Scientist: The target is Immunity protein 70 from Pseudomonadota: MAVGLTVGSITNELGAPSFVHSFFSTISAHCEPDGWGSQFPHLMNELYQGRLPHGNALLALGELRLAKATLSKLPPSAVVWDIENREVRPPWGNNIASHITSLGNYFVTSSGRDVFDVLERALAASAEERRDAVLQ

The starting design is a 67-residue minibinder: MSELEEFYEFVKKEHREDVSGTYLIQLKELVDKAKNLDDLVKLVEKNWGKEGKEEFMIYLKDFLKKR

The two are predicted to dock like this:
């Protein structure tokens, strides 16, 4: 079953659970040298764990923007598919499609949308509408 | 619609919950280069290696059983 991100009445499908885990794994691997949630607790310990309180939505959005800036400077080959099992690789290994030029545009939802863009819009809506963001 | 296009749409529709948009982008790039399904299998192994071919072959076998 695909993982979805819900704020209020709007749900955005992200993709398979392993794909969603790869997104957060890659962020933590490159941005959190002191461990999971050490730099981005609202993303890693709240949103990824299933629910982000709307009162923390702008903090999570700031974290997401920093993560995107870091990942956008990294080649697609630097993806970390599962931070808890580093030998696990994506199906395509290191052979990256020509459209994917960095980790900033690597993650695309099952409906064809940029995962960073979907999350950014959802977190902004969560803060504005005062609705928690639910990932399930 | 070609057999290649039918296979691609099959994966996109019937395996949507097993894959990602990134997988579909990667697959589409090879589908667009391939001459037929046999050629696609060769391209997948060449570009993704044997491990990546394993998941792909699950989808291909499912497609061939249902067509």
């Amino acid at each position: 079953m695909a993982v979805g991100l819900t704020v209020g009445s709007i749900t955005n499908e992200l993709g398979a659970p392993s794909f969603v885990h790869s997104f957060f794994s890659t962020i933590s691997a490159h941005c959190e040298p002191d461990g999971w949630g050490s730099q981005f607790p609202h993303l890693m310990n709240e949103l990824y764990q299933g629910r982000l309180p709307h009162g923390n939505a702008l903090l999570a959005l700031g974290e997401l923007r920093l993560a995107k800036a870091t990942l956008s400077k990294l080649p697609p080959s630097a993806v970390v598919w599962d931070i808890e099992n580093r030998e696990v690789r994506p199906p395509w290994g290191n052979n990256i499609a020509s459209h994917i030029t960095s980790l900033g545009n690597y993650f695309v939802t099952s409906s064809g949308r940029d995962v960073f863009d979907v999350l950014e819009r959802a977190l902004a809506a969560s803060a504005e509408e005062r609705r928690d963001a639910v990932l399930q | 619609m070609s057999e290649l296009e039918e296979f691609y749409e099959f994966v996109k529709k019937e395996h949507r919950e097993d894959v990602s948009g990134t997988y579909l982008i990667q697959l589409k790039e090879l589908v667009d280069k391939a001459k037929n399904l046999d050629d696609l299998v060769k391209l997948v192994e060449k570009n993704w290696g044997k491990e990546g071919k394993e998941e792909f072959m699950i989808y291909l076998k499912d497609f061939l059983k249902k067509r």

How does it sit on the target?

Colleague: All structures and outcomes here come from computation, not experiment. In the binder's second helix, G21 and T22 form backbone hydrogen bonds around target V108, while Y23 and Q26 lie against target W92. Binder R16 through S20 reach the target's N-terminal region, and binder N47, W48 and E55 meet the target loop carrying P91, W92 and N95.

Scientist: Call the best design so far the template. Binder I25, in the second helix, rests against target V108. Does I25V show enhanced predicted affinity?

Colleague: No, diminished. Valine keeps target V108 and adds H99 and I100, but binder V19 loses its backbone hydrogen bond to target A16. The shorter side chain may let the binder settle differently.

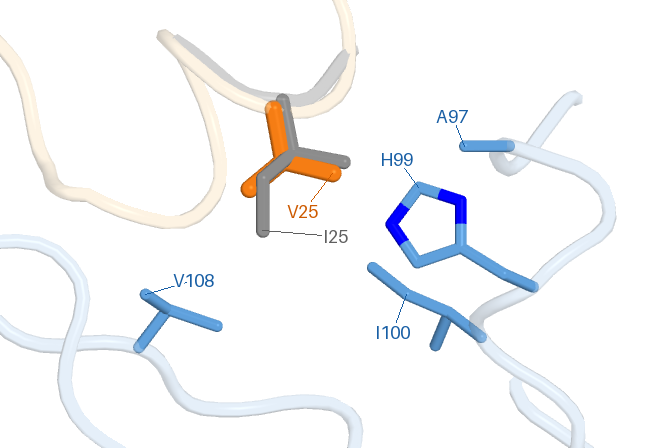
I25V is shown with target A97, H99, I100 and V108, with the old side chain gray, the new one orange and the target's residues blue. Dashes in these pictures mark polar contacts in a single prediction; the discussion ignores those that don't recur across predictions.

Scientist: Binder Q26 touches target W92, I96 and A97, and hydrogen-bonds to the backbone of N95 and A97. Is Q26I a better binder than the template?

Colleague: No, it's predicted to be poorer. Isoleucine still touches target W92 and I96, but those hydrogen bonds go, as does binder V19's. This loop's backbone probably favors a polar partner.

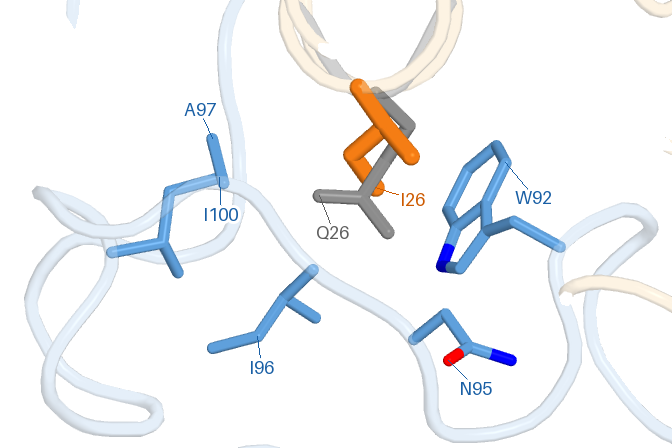
Q26I is shown with target W92, N95, I96 and A97.

Scientist: Farther along that helix, binder E29 leans on target A97. Is E29V going to bind worse?

Colleague: No, better in the prediction, so it becomes the template. Valine keeps the contact, while binder Q26 stops nestling against target A97 but still bonds to its backbone. A small nonpolar group may suit alanine better than a charge does.

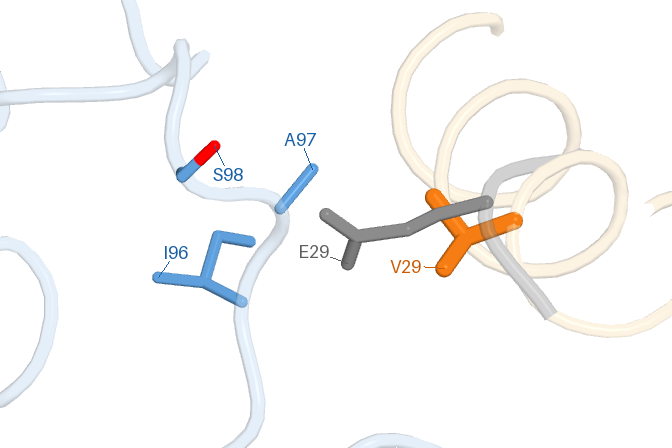
E29V is shown with target I96, A97 and S98.

Scientist: Binder D18, in the first helix, grazes target A16, and binder G21 bonds backbone to backbone with target V108 and T109. Does D18R+G21I bind more tightly?

Colleague: No, predicted binding is far weaker, with no reliable placement of the binder. Glycine may permit a close approach that isoleucine blocks, but the substitutions can't be judged separately.

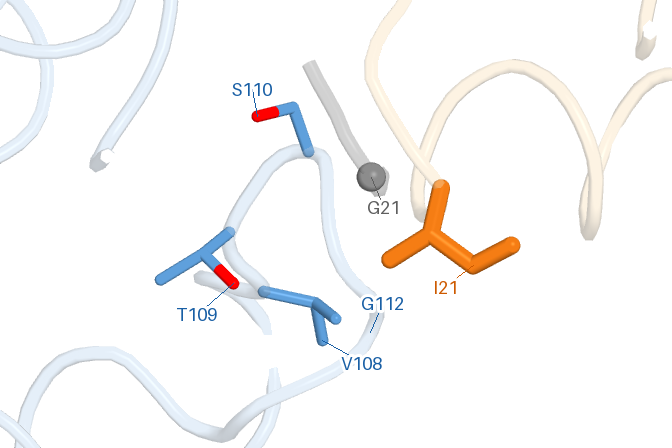
G21I is shown with target V108, T109 and S110.

Scientist: Binder V29 now sits against target A97. Is V29K a stronger binder than the template?

Colleague: No, it's modelled as weaker. Lysine keeps target A97 and even adds hydrogen bonds to N95 and the I96 backbone, so the contacts don't explain the loss. Like glutamate, it may be too flexible or too costly to strip of water.

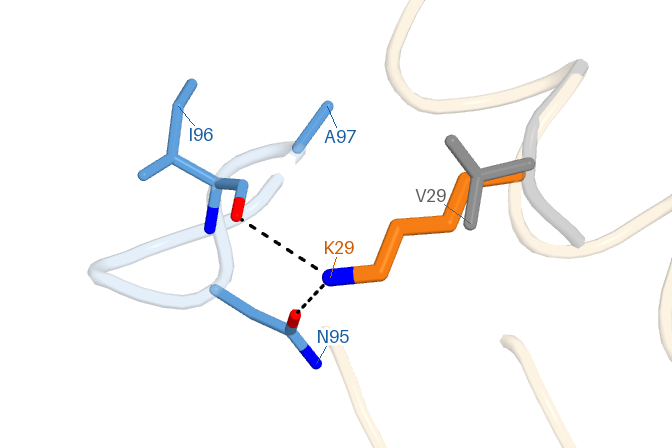
V29K is shown with target N95, I96 and A97.

Scientist: Binder Q26 still touches target W92 and I96 and bonds to that loop's backbone. Does Q26F show enhanced affinity?

Colleague: No, computed affinity is greatly diminished, and the binding arrangement is uncertain. Phenylalanine can't make glutamine's hydrogen bonds, and its ring may crowd the loop.

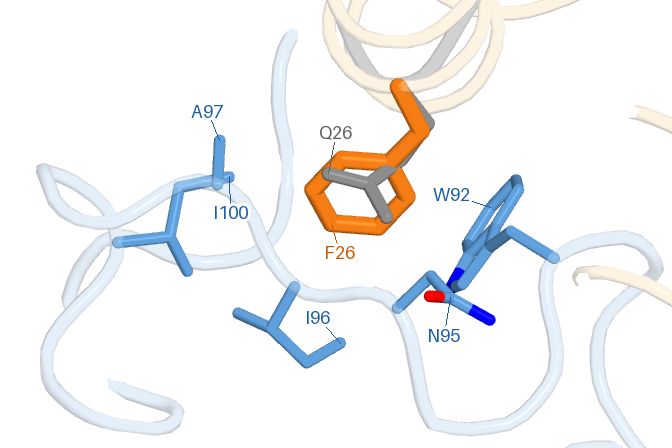
Q26F is shown with target W92, N95, I96 and A97.

Scientist: Binder E17, in the first helix, touches target M1 and A2, and binder Q26 has those same loop contacts. Is E17I+Q26N a better binder?

Colleague: Yes, it's predicted to be better, and both substitutions enter the template. Isoleucine keeps target M1 and A2. Asparagine keeps target W92, I96 and the A97 backbone bond, losing the one to N95. A shorter amide may fit more easily, though this design alone can't assign credit.

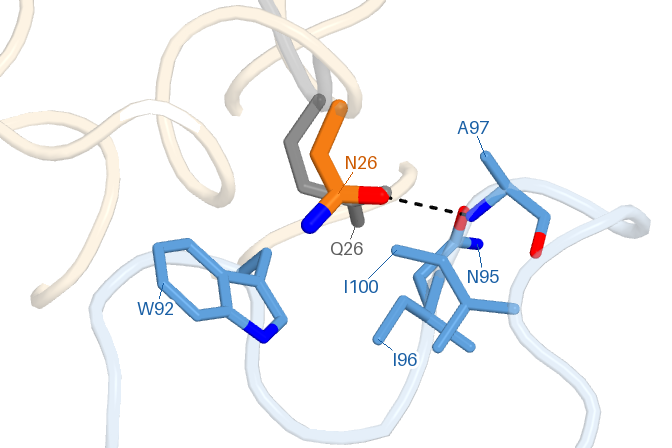
Q26N is shown with target W92, N95, I96 and A97.

Scientist: Binder Y23 lies against target P91 and W92. Is Y23R going to bind worse?

Colleague: Yes, far worse by prediction, and no dependable complex emerges. Proline and tryptophan offer ring surfaces that probably suit an aromatic partner better than a flexible, charged one.

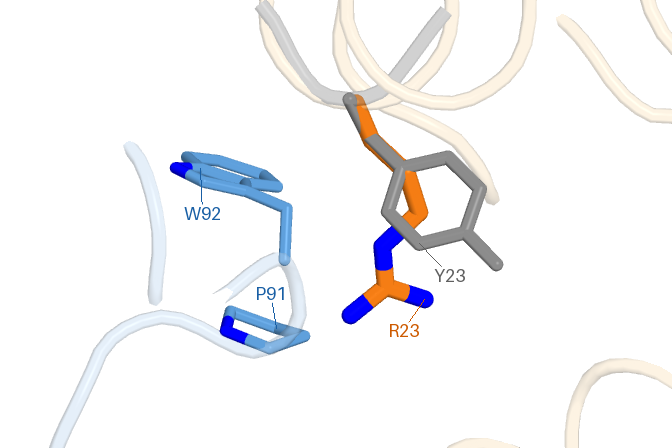
Y23R is shown with target P91 and W92.

Scientist: Binder T22 touches target W92 and Y106, hydrogen-bonds to the backbone of Y106 and V108, and pairs its own backbone with V108. Does T22N bind more tightly?

Colleague: No, modelled binding is far weaker, with no trustworthy placement. Asparagine is polar too, but probably can't reproduce threonine's compact arrangement of a hydroxyl for bonding and a methyl for packing.

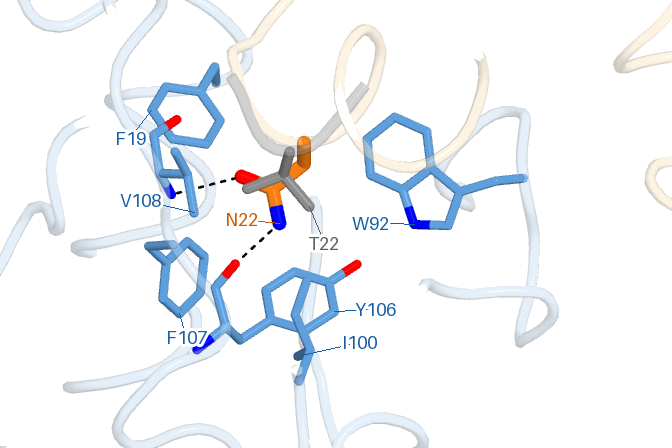
T22N is shown with target W92, Y106, F107 and V108.

Scientist: Binder R16, in the first helix, forms a salt bridge with target E13. Is R16T a stronger binder?

Colleague: No, it's expected to be weaker. Threonine only brushes target E13 and S110. It is short and uncharged, so the missing salt bridge is the likely cost.

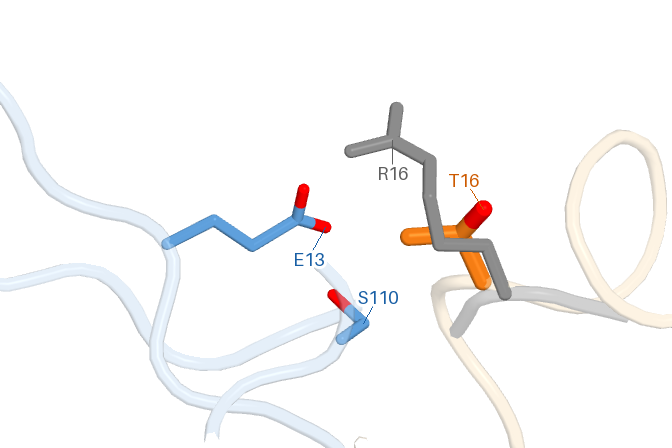
R16T is shown with target E13 and S110.

Scientist: Binder Y23 meets target P91 and W92, while binder N26 meets target W92 and I96 and bonds to the A97 backbone. Does Y23E+N26S show enhanced affinity?

Colleague: No, predicted affinity falls sharply, and the binder's position is unresolved. Losing the aromatic ring may hurt, as with Y23R, but serine's shorter reach could also contribute.

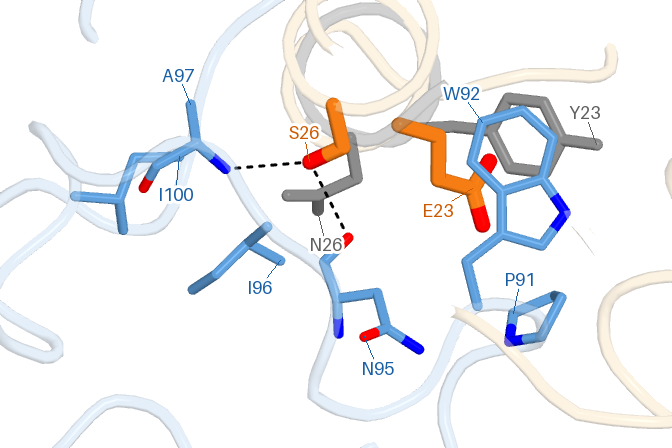
Y23E+N26S is shown with target P91, W92, I96 and A97.

Scientist: Binder V19, in the loop before the second helix, has only glancing contact with target G15 and A16 in this template. Is V19E a better binder?

Colleague: No, it's computed to be poorer. It gains a backbone bond to target A16, but binder R16 loses its salt bridge and binder I17 leaves target M1 and A2. The new charge may displace the end of the first helix.

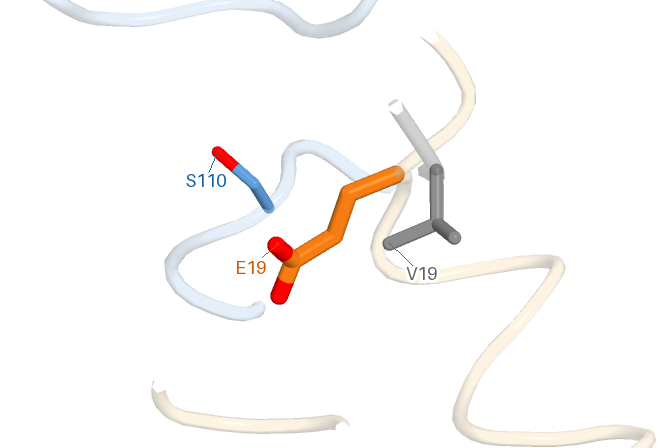
V19E is shown with target S110.

Scientist: Binder I17 rests on target M1 and A2. Is I17E, which restores the starting residue, going to bind worse?

Colleague: No, it's predicted to bind better and becomes the template. Glutamate touches the same residues, so contacts don't explain the gain, though its charge might suit the target's amino terminus. This also points to Q26N as the source of the earlier paired improvement.

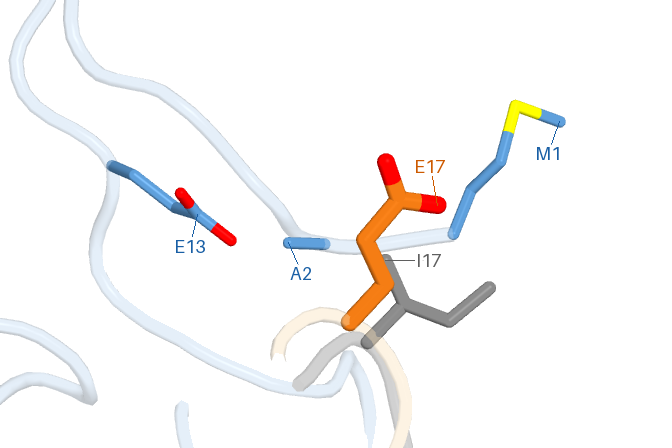
I17E is shown with target M1, A2 and E13.

Scientist: Binder E17 touches target M1 and A2, and binder D18 skims target A16. Does E17K+D18L bind more tightly?

Colleague: No, predicted binding is much weaker. Lysine keeps only target A2, leucine hardly reaches target A16, and binder V19 loses the backbone bond it has in this template. Removing both negative charges may unsettle this stretch, but neither substitution is isolated.

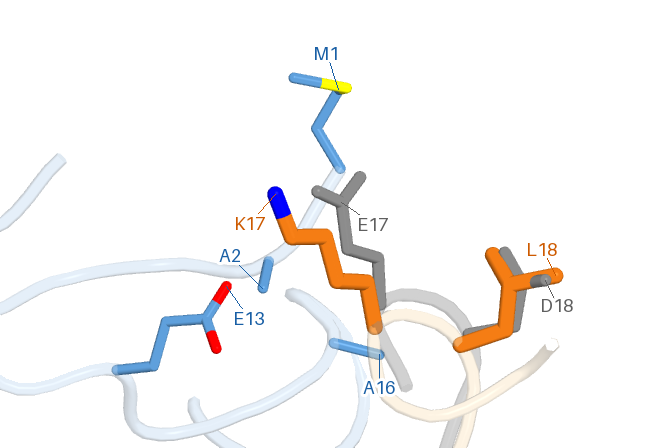
E17K+D18L is shown with target M1, A2, E13 and A16.

Scientist: Binder T22 touches target W92 and bonds to Y106 and V108, and binder I25 covers target V108. Is T22L+I25E a stronger binder?

Colleague: No, it's modelled as far weaker, without a credible bound arrangement. Leucine lacks threonine's hydroxyl, and glutamate brings charge to a nonpolar contact. Either or both could be responsible.

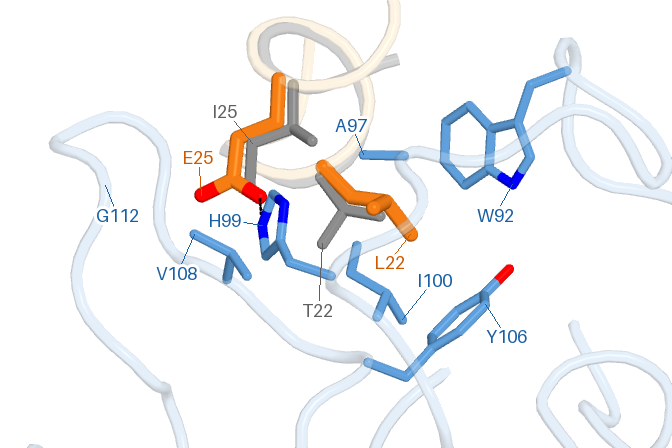
T22L+I25E is shown with target W92, I100, Y106 and V108.

Scientist: Binder S20, in the loop, lies against target F19, and binder L24, in the second helix, just reaches target S110. Does S20V+L24R show enhanced affinity?

Colleague: No, expected affinity is greatly diminished, and the docking is uncertain. Valine may crowd the loop, or arginine may disturb the helix's packing, but there are no reliable contacts to decide.

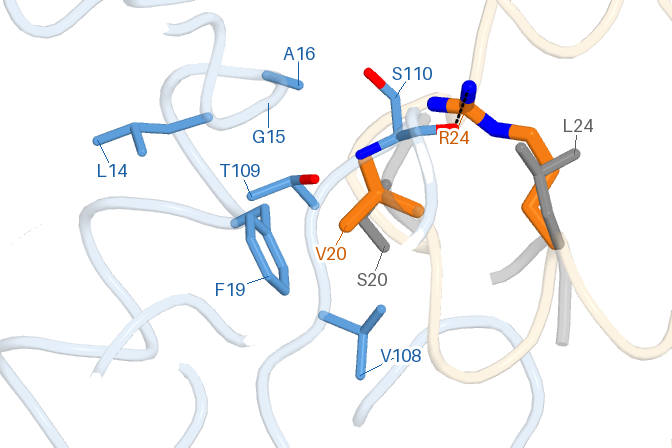
S20V+L24R is shown with target A16, F19, T109 and S110.

Scientist: Binder R16 now touches target S110 and S111 besides forming its salt bridge with E13, and binder V19 bonds to the backbone of target A16. Is R16K+V19D a better binder?

Colleague: No, it's predicted to be far poorer. Aspartate keeps the backbone bond, but lysine loses the salt bridge and only grazes target A16, while binder E17 leaves target M1 and A2. These losses resemble those with V19E, so the acidic residue may contribute, and lysine can't take the blame alone.

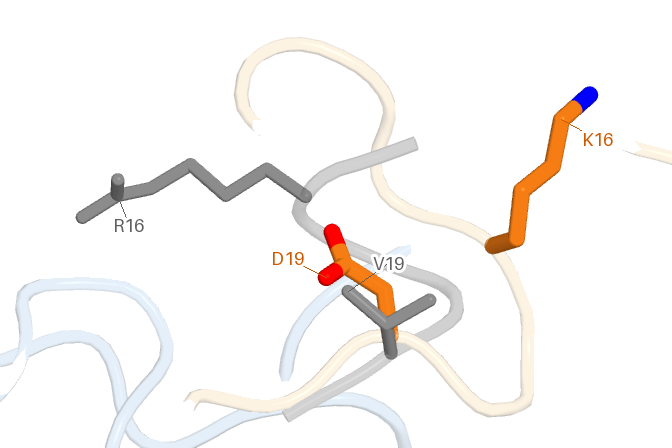
R16K+V19D is shown with the old binder laid onto the new pose and no target residue close enough to draw.

Scientist: Which design is best overall?

Colleague: The one carrying Q26N+E29V, which is predicted to bind far better than the start and has a confidently modelled interface: MSELEEFYEFVKKEHREDVSGTYLINLKVLVDKAKNLDDLVKLVEKNWGKEGKEEFMIYLKDFLKKR

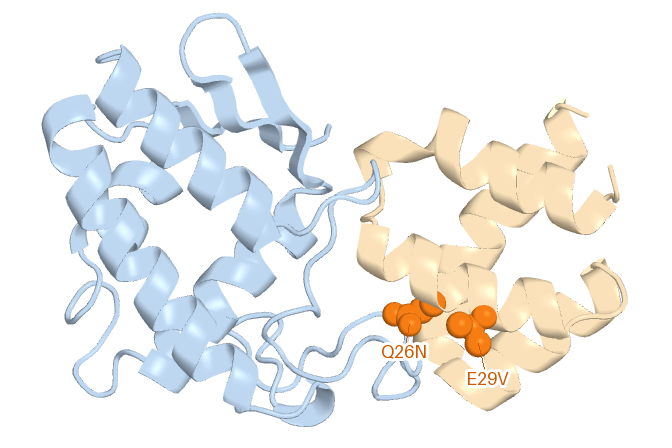
The final complex is shown with the target pale blue, the binder pale orange and the Q26N+E29V side chains as orange spheres.

Scientist: What does this target want from a binder?

Colleague: The predictions favor a helix held close to the backbone around target V108, with glycine at binder position 21, threonine at 22 and isoleucine at 25. Aromatic binder residues Y23 and W48 cover target P91 and W92, although W48 is never varied. Along target I96 and A97, they favor a short amide at binder position 26 and a small nonpolar side chain at 29. At the other end, they favor binder R16 paired with target E13, glutamate at binder position 17 and valine at 19.

On the binder, they disfavor hydrophobic replacements at 26, charge at 23 or 29, acids at 19, and losing T22 or R16. An added hydrogen bond is not enough to improve predicted binding, especially when contacts elsewhere give way.